Designing a nanobody against a DUF1579 protein

The target is the DUF1579 domain-containing protein from Ktedonosporobacter rubrisoli.

Target sequence: MEKSENKFKRRKIVMALKGSWRNQYGSQLEITDESNGRIAGWFRSKVDGRIKGHEIAIVGVHQENLISFVLNGSPYTKFVVSWTGMLREGRIETLFTLVASERLTAEAEGAPARNQQLGPWEATTVGADVFERIS

Starting nanobody, numbered sequentially along the chain: QVQLQESGGGLVQPGGSLRLSCAASGSLKDINRVGWYRQPPGKQREWVATIRQSGSIHYADSVKGRFAISRDNAKNTVYLQMNDLKPEDTAVYYCNAMLSLSESWGQGTQVTVSS

Co-folded model of the target and the binder:
Amino acid sequence: MEKSENKFKRRKIVMALKGSWRNQYGSQLEITDESNGRIAGWFRSKVDGRIKGHEIAIVGVHQENLISFVLNGSPYTKFVVSWTGMLREGRIETLFTLVASERLTAEAEGAPARNQQLGPWEATTVGADVFERIS
Amino acid sequence: QVQLQESGGGLVQPGGSLRLSCAASGSLKDINRVGWYRQPPGKQREWVATIRQSGSIHYADSVKGRFAISRDNAKNTVYLQMNDLKPEDTAVYYCNAMLSLSESWGQGTQVTVSS
Repeated sequence: MEKSENKFKRRKIVMALKGSWRNQYGSQLEITDESNGRIAGWFRSKVDGRIKGHEIAIVGVHQENLISFVLNGSPYTKFVVSWTGMLREGRIETLFTLVASERLTAEAEGAPARNQQLGPWEATTVGADVFERIS
Repeated sequence: QVQLQESGGGLVQPGGSLRLSCAASGSLKDINRVGWYRQPPGKQREWVATIRQSGSIHYADSVKGRFAISRDNAKNTVYLQMNDLKPEDTAVYYCNAMLSLSESWGQGTQVTVSS
């Protein structure tokens, strides 16, 4: 019976995605719920000026140590971000994709700014985010 | 936030060449995407070229075959080699970078192609 209880404890620890995490840029990920294969929490960017300092909701899914979650930049900016990856050796190793469809630009000096649609090679940013637990 | 400083603009005759530099604060190898944009007189800023962290490179049709983007991670600098310049290439050229979720712009450098 002791082996069964220890195995149960080890499984809970191994599957624990909840808590506070920090990526290599200093941005914080808080996973507040991981029940029923779902992910909920918030993300706070250290480096992105338009969302910097704001807690932006994240939602997603997980299957054991596999995780995927998304962020809507509204109302601060017009982008969405997805992360997909896995918990491995105490780190959540992800690839992210950021997509923005438009940017506010002026046609000429002194002219009113208007939204400019972004072409495919400027609309999308991809990168790697590695989150390490901080609690 | 990454700071970007363009240099290398100037006056050049049609058919000439010019090389722009974009110096980045911090480590360029950590920057997810660097792009060159230009704003011709009286027009919207338009995309010119992109180099991604992976090394993937893409160009606007109007400059393909004449411009070459490259990077030197040791110098934290991205370059735009512009060959066979035409009057329609006259613009203020801007460097743009994505670090994490953050977009940054340089102040711009003027390129004028005139006889």

All structures and binding outcomes here are computed predictions, not laboratory measurements.

Step 1. In the starting nanobody, the first template, D30 and L99 contact target Y25, while R33 hydrogen-bonds to target T125 and the backbone of E122 and T124. What does D30→P/R33→A/L99→F do?

Result: Predicted affinity is far lower, and the template stays. The variant cannot be placed reliably on the target. Losing the bonds of R33 is a plausible cause, but any of the replacements could contribute.

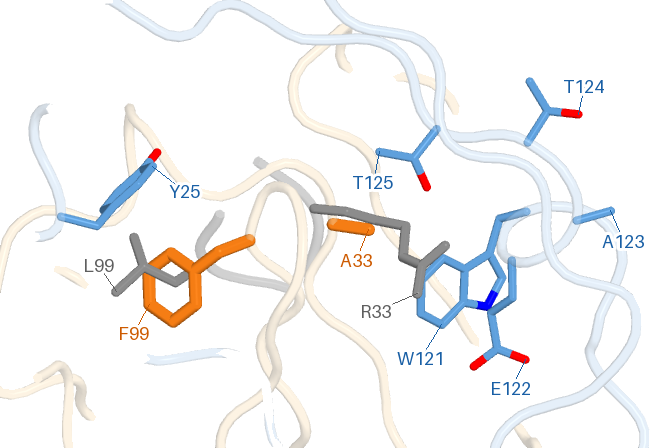
R33→A and L99→F near target Y25, E122 and T125, with old side chains gray, new ones orange and target residues blue. The close-ups each come from a single predicted structure, whose polar contacts are dashed; a bond that most other predictions lack is treated as absent in the text.

Step 2. Nanobody R52 hydrogen-bonds to the backbone of target W121 and T124, and S102 bonds to that of target V47 while touching D48. How does R52→W/S102→Y fare?

Result: This is a large predicted loss, and it is discarded. No dependable binding arrangement emerges, perhaps because one or both large rings do not fit.

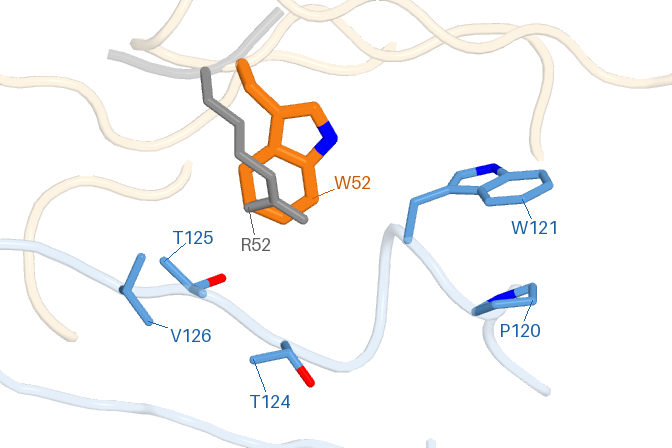
R52→W beside target W121, T124 and T125.

Step 3. Nanobody L99 rests against target Y25. What follows from L99→V?

Result: Predicted affinity is about the same, so L99 stays. Valine still touches Y25, and the neighboring nanobody residues S100 and L101 gain hydrogen bonds to target D48. Either aliphatic side chain seems adequate here.

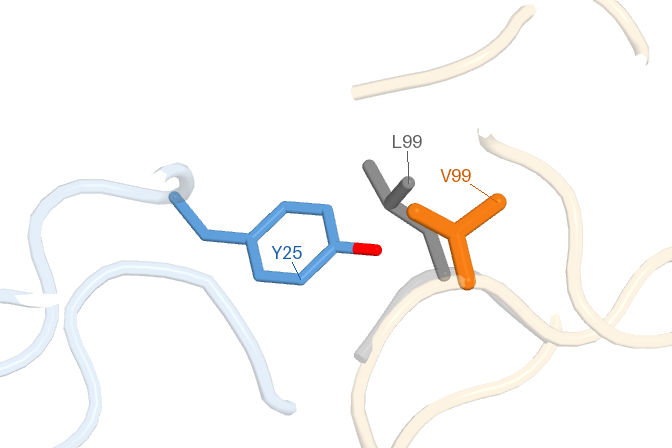
L99→V beside target Y25.

Step 4. Nanobody N32 touches target T125, R33 bonds to target E122, T124 and T125, and S100 lies against target Y25. What happens with N32→F/R33→S/S100→I?

Result: Predicted affinity falls sharply, leaving the template unchanged. The complex is too uncertain to read contacts from. Serine may be too short to replace the bonds of arginine, though the two bulkier hydrophobic residues are also suspects.

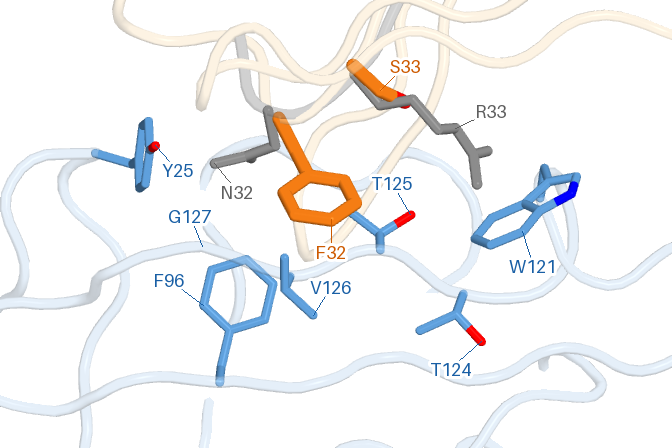
N32→F and R33→S, overlaid on the template's pose, near target Y25, F96 and T125.

Step 5. With nanobody R33 bonding to target E122, T124 and T125, and L99 against target Y25, what is the effect of R33→Y/L99→P?

Result: The pair brings a large predicted loss and is dropped. The model finds no convincing placement. Tyrosine lacks the charge of arginine and proline constrains the CDR3 backbone, so either could be responsible.

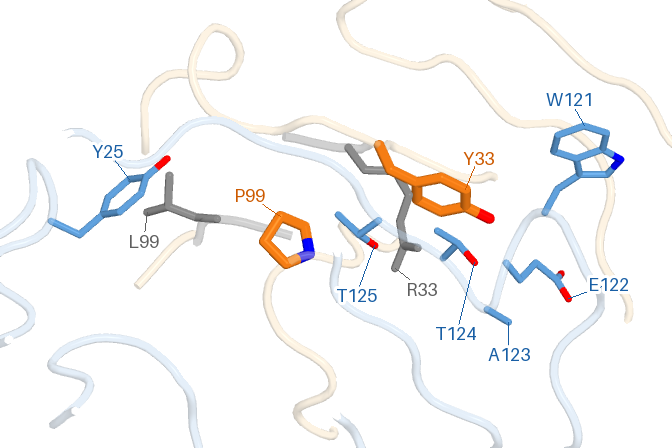
R33→Y and L99→P near target Y25, E122 and T125.

Step 6. Nanobody D30 bonds through its backbone to target Y25, and R33 lies near the like-charged target R103 while bonding to E122, T124 and T125. Nanobody L101 sits by target D48 in a hydrophobic pocket of F43, F79, V81, W83, F96 and L98. What does D30→M/R33→K/L101→F do?

Result: Predicted affinity is higher, and this becomes the template. M30 keeps the backbone bond and adds contact with target Q24 and Y25. K33 bonds to target T125 and the backbone of W121, E122 and T124, while F101 occupies the pocket. Lysine's positive tip probably suits the backbone oxygens, and a phenyl ring the largely aromatic pocket, but no single replacement can take the credit.

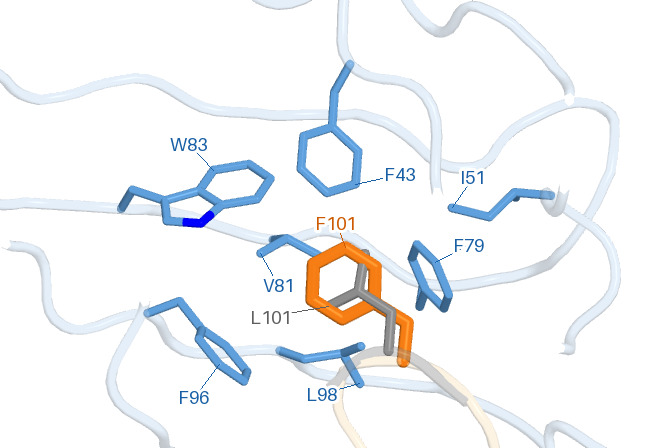
L101→F among target F43, F79, V81, W83, F96 and L98.

Step 7. Nanobody M98 touches target L104 and T125. Nanobody E103 forms a salt bridge with target R103 and hydrogen bonds with L104 and T105. How does M98→Y/E103→F compare?

Result: Predicted affinity is much lower, and neither replacement is kept. Y98 retains only the T125 contact, and F103 lies against target R103 and L104 without the salt bridge or hydrogen bonds. Losing these polar links is a likely cost, though the bulk of Y98 may also matter.

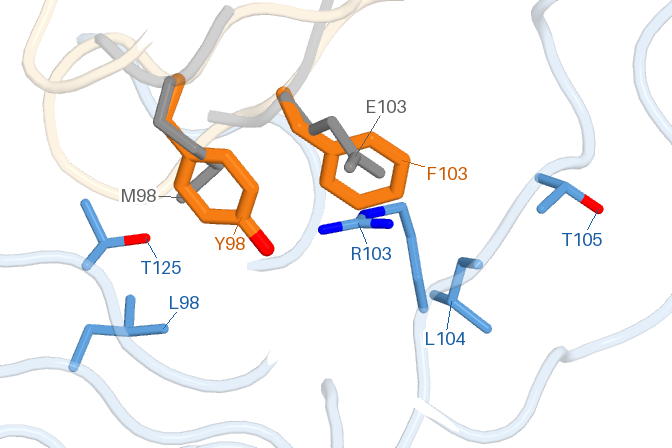
M98→Y and E103→F near target R103, L104, T105 and T125.

Step 8. In this template, nanobody R52 hydrogen-bonds to the backbone of target T124. What comes of R52→F?

Result: A predicted gain puts F52 in the template. Its ring lies against target W121, and nanobody K33 gains close contact with target T125. Covering the tryptophan appears to be worth more than the lost bond. The loss in step 2 may therefore reflect the greater size of W52 or the accompanying Y102.

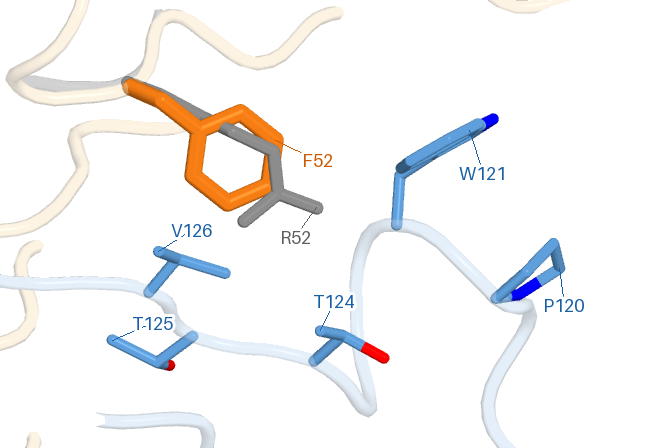
R52→F beside target W121, T124 and T125.

Step 9. Nanobody K33 bonds to the backbone of target W121, E122 and T124, M98 touches target L104 and T125, and F101 fills the pocket. What about K33→D/M98→L/F101→Y?

Result: The predicted loss is large, and the template stands. No trustworthy complex is obtained. Aspartate could repel the backbone oxygens and target E122, and tyrosine could bury an unpaired hydroxyl, but these effects cannot be separated from that of M98→L.

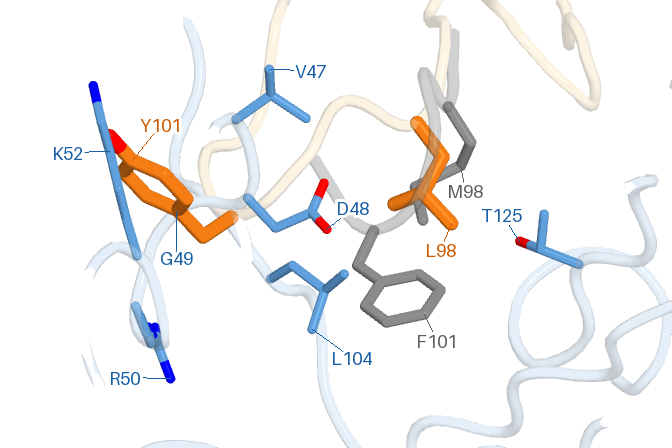
F101→Y and M98→L, overlaid on the template's pose, near target V47, D48, L104 and T125.

Step 10. Nanobody K33 holds the target backbone around E122, F52 covers target W121, and Q53 only grazes target G127 and A128. What does K33→S/F52→D/Q53→W change?

Result: Predicted affinity drops steeply, so the variant is set aside. The nanobody shifts, and although W53 meets target L95, V126 and G127, neither S33 nor D52 holds a lasting contact. The new packing apparently cannot make up for those lost interactions.

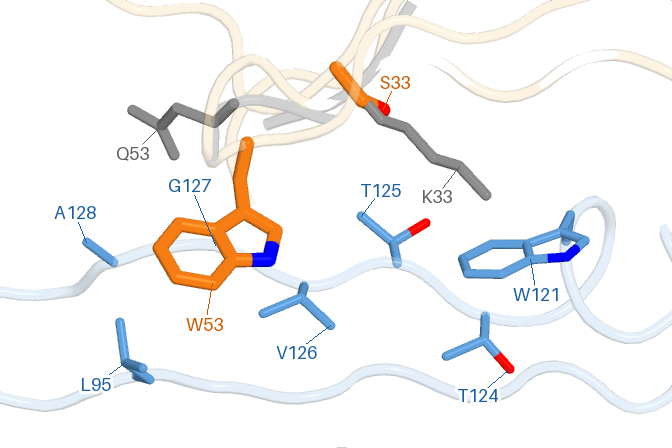
K33→S and Q53→W near target L95, W121, V126 and G127.

Step 11. Nanobody N32 bonds to target Y25 and touches F96 and T125, while nanobody F52 meets target W121 and F101 sits in the pocket. How does N32→W/F52→Y/F101→M fare?

Result: It gives a large predicted loss and is not carried forward. Its position on the target is uncertain, so contacts offer no explanation. W32 may be too bulky, or M101 may fill the pocket poorly, and a cost from Y52 cannot be excluded.

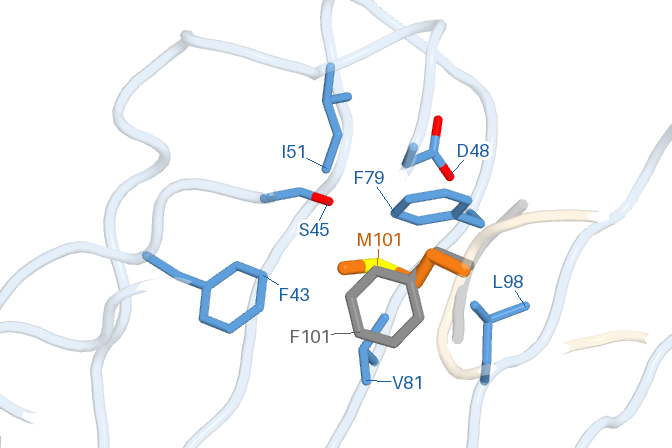
F101→M among target F43, F79, V81 and L98.

Step 12. Nanobody M30 lies along target Q24 and Y25, with a backbone bond to Y25. What is the effect of M30→R?

Result: There is essentially no predicted change, and M30 stays. Arginine keeps both interactions with Y25 and bonds to the backbone of Q24. This position seems to accept a long side chain whether neutral or positive.

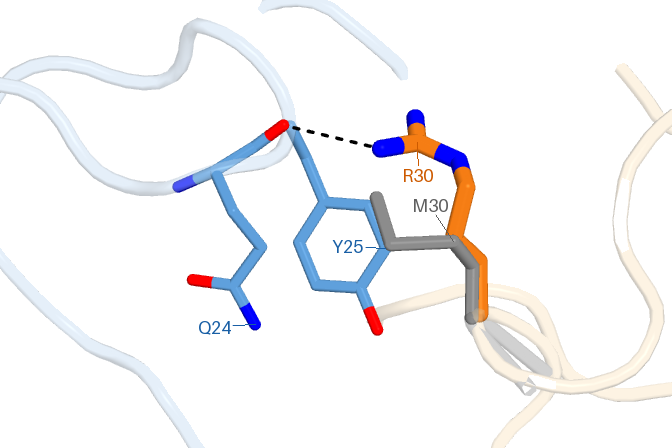
M30→R beside target Q24 and Y25.

Step 13. Nanobody N96 makes only slight contact with target R103. What happens with N96→Y?

Result: Predicted affinity is lower, so N96 is retained. The tyrosine merely brushes target W121. Nanobody E103 and W105 lose packing against target R103, as does K33 against target T125, although W105 gains target P112. The larger ring may disturb its neighbors while adding little itself.

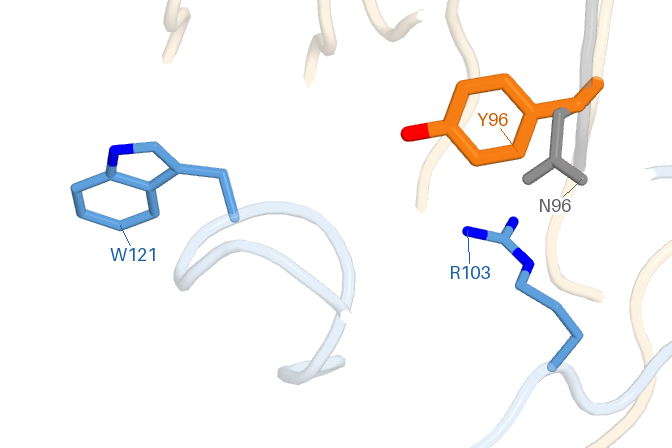
N96→Y near target R103 and W121.

Step 14. Nanobody H58 rests on target W121. How does H58→L compare?

Result: A predicted loss leaves H58 in place. Leucine still touches W121, but nanobody F52 no longer does, and E103 loses packing against target R103. The flat histidine ring may help arrange the side chains around the tryptophan.

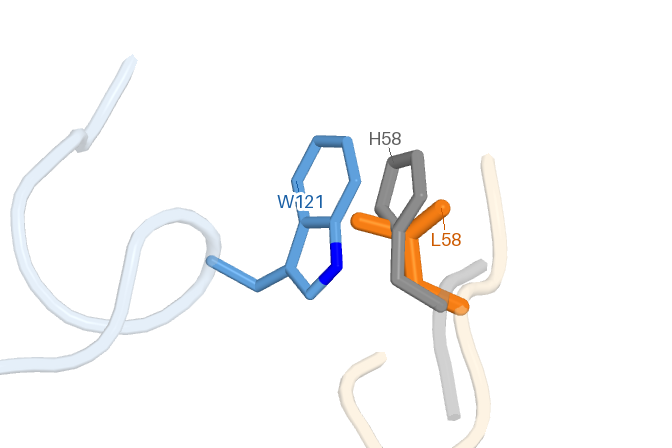
H58→L beside target W121.

Step 15. Nanobody M30 contacts target Q24 and Y25, and F101 contacts the pocket, including target W83. What does M30→D/F101→L, a return to the starting residues, do?

Result: Predicted affinity declines, and the template keeps M30 and F101. D30 retains only the backbone bond to Y25, and L101 no longer reaches W83. This suggests that fuller packing at one or both sites contributes to the gain in step 6.

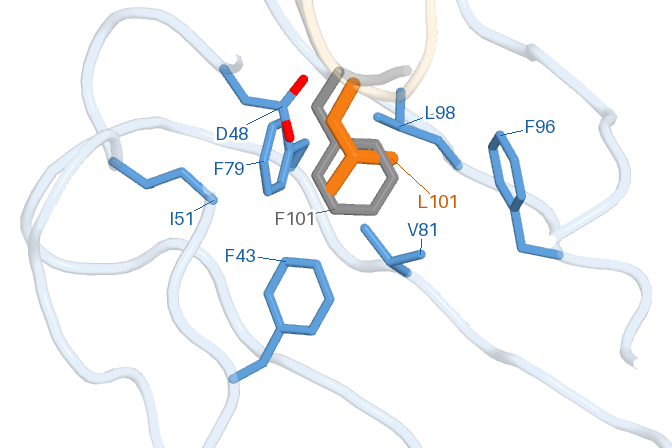
F101→L among target F43, F79, V81, F96 and L98.

Step 16. Nanobody T50 scarcely reaches target W121, and S102 now only skims target V47 and D48. What follows from T50→Y/S102→T?

Result: Predicted affinity is higher, and both replacements enter the template. Y50 lies against W121 and T102 hydrogen-bonds to D48. Elsewhere, nanobody Q53 gains a bond to the backbone of target A128, while M98 loses contact with target L104. Added aromatic packing, the D48 bond or both could explain the gain.

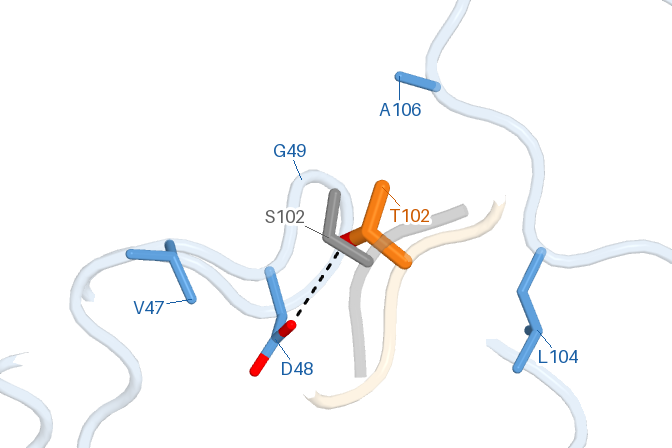
S102→T near target V47, D48 and G49.

The best design overall carries D30→M/R33→K/T50→Y/R52→F/L101→F/S102→T. Its predicted affinity is far higher than that of the start, and its interface is modelled with confidence.

Final sequence: QVQLQESGGGLVQPGGSLRLSCAASGSLKMINKVGWYRQPPGKQREWVAYIFQSGSIHYADSVKGRFAISRDNAKNTVYLQMNDLKPEDTAVYYCNAMLSFTESWGQGTQVTVSS

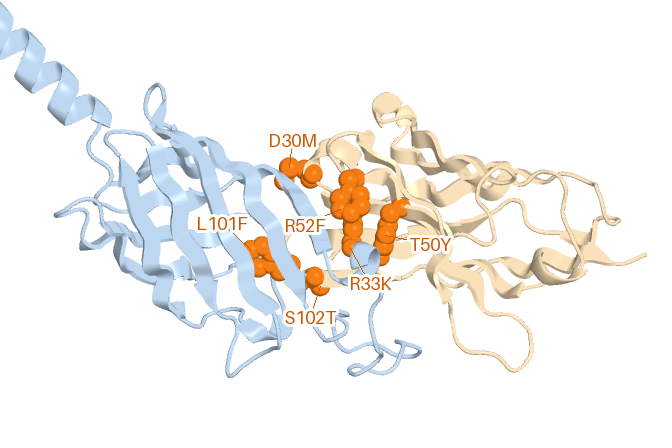
The whole final complex, with the target pale blue, the nanobody pale orange and side chains that differ from the start as orange spheres.

The predictions favor a binder that covers two hydrophobic sites. Nanobody F101 fills the target pocket around F43, F79, W83 and F96, while nanobody W47, Y50, F52 and H58 gather their rings around target W121. Single replacements directly support F52 over arginine and H58 over leucine, whereas the case for F101 and Y50 rests on combined changes.

Around these sites, the predictions favor a positive hydrogen-bond donor at nanobody position 33 for the target backbone near E122, glutamate at 103 for target R103, and a small hydroxyl side chain at 102 for target D48. Beside target Y25 there is more freedom, with methionine or arginine serving at nanobody position 30 and leucine or valine at 99.

The predictions disfavor tyrosine at nanobody position 96. With less certainty, because the replacements come in groups, they also argue against removing the charge at 33 or 103, placing large rings at 32 or 102, putting tyrosine or methionine at 101, and introducing proline at 30 or 99.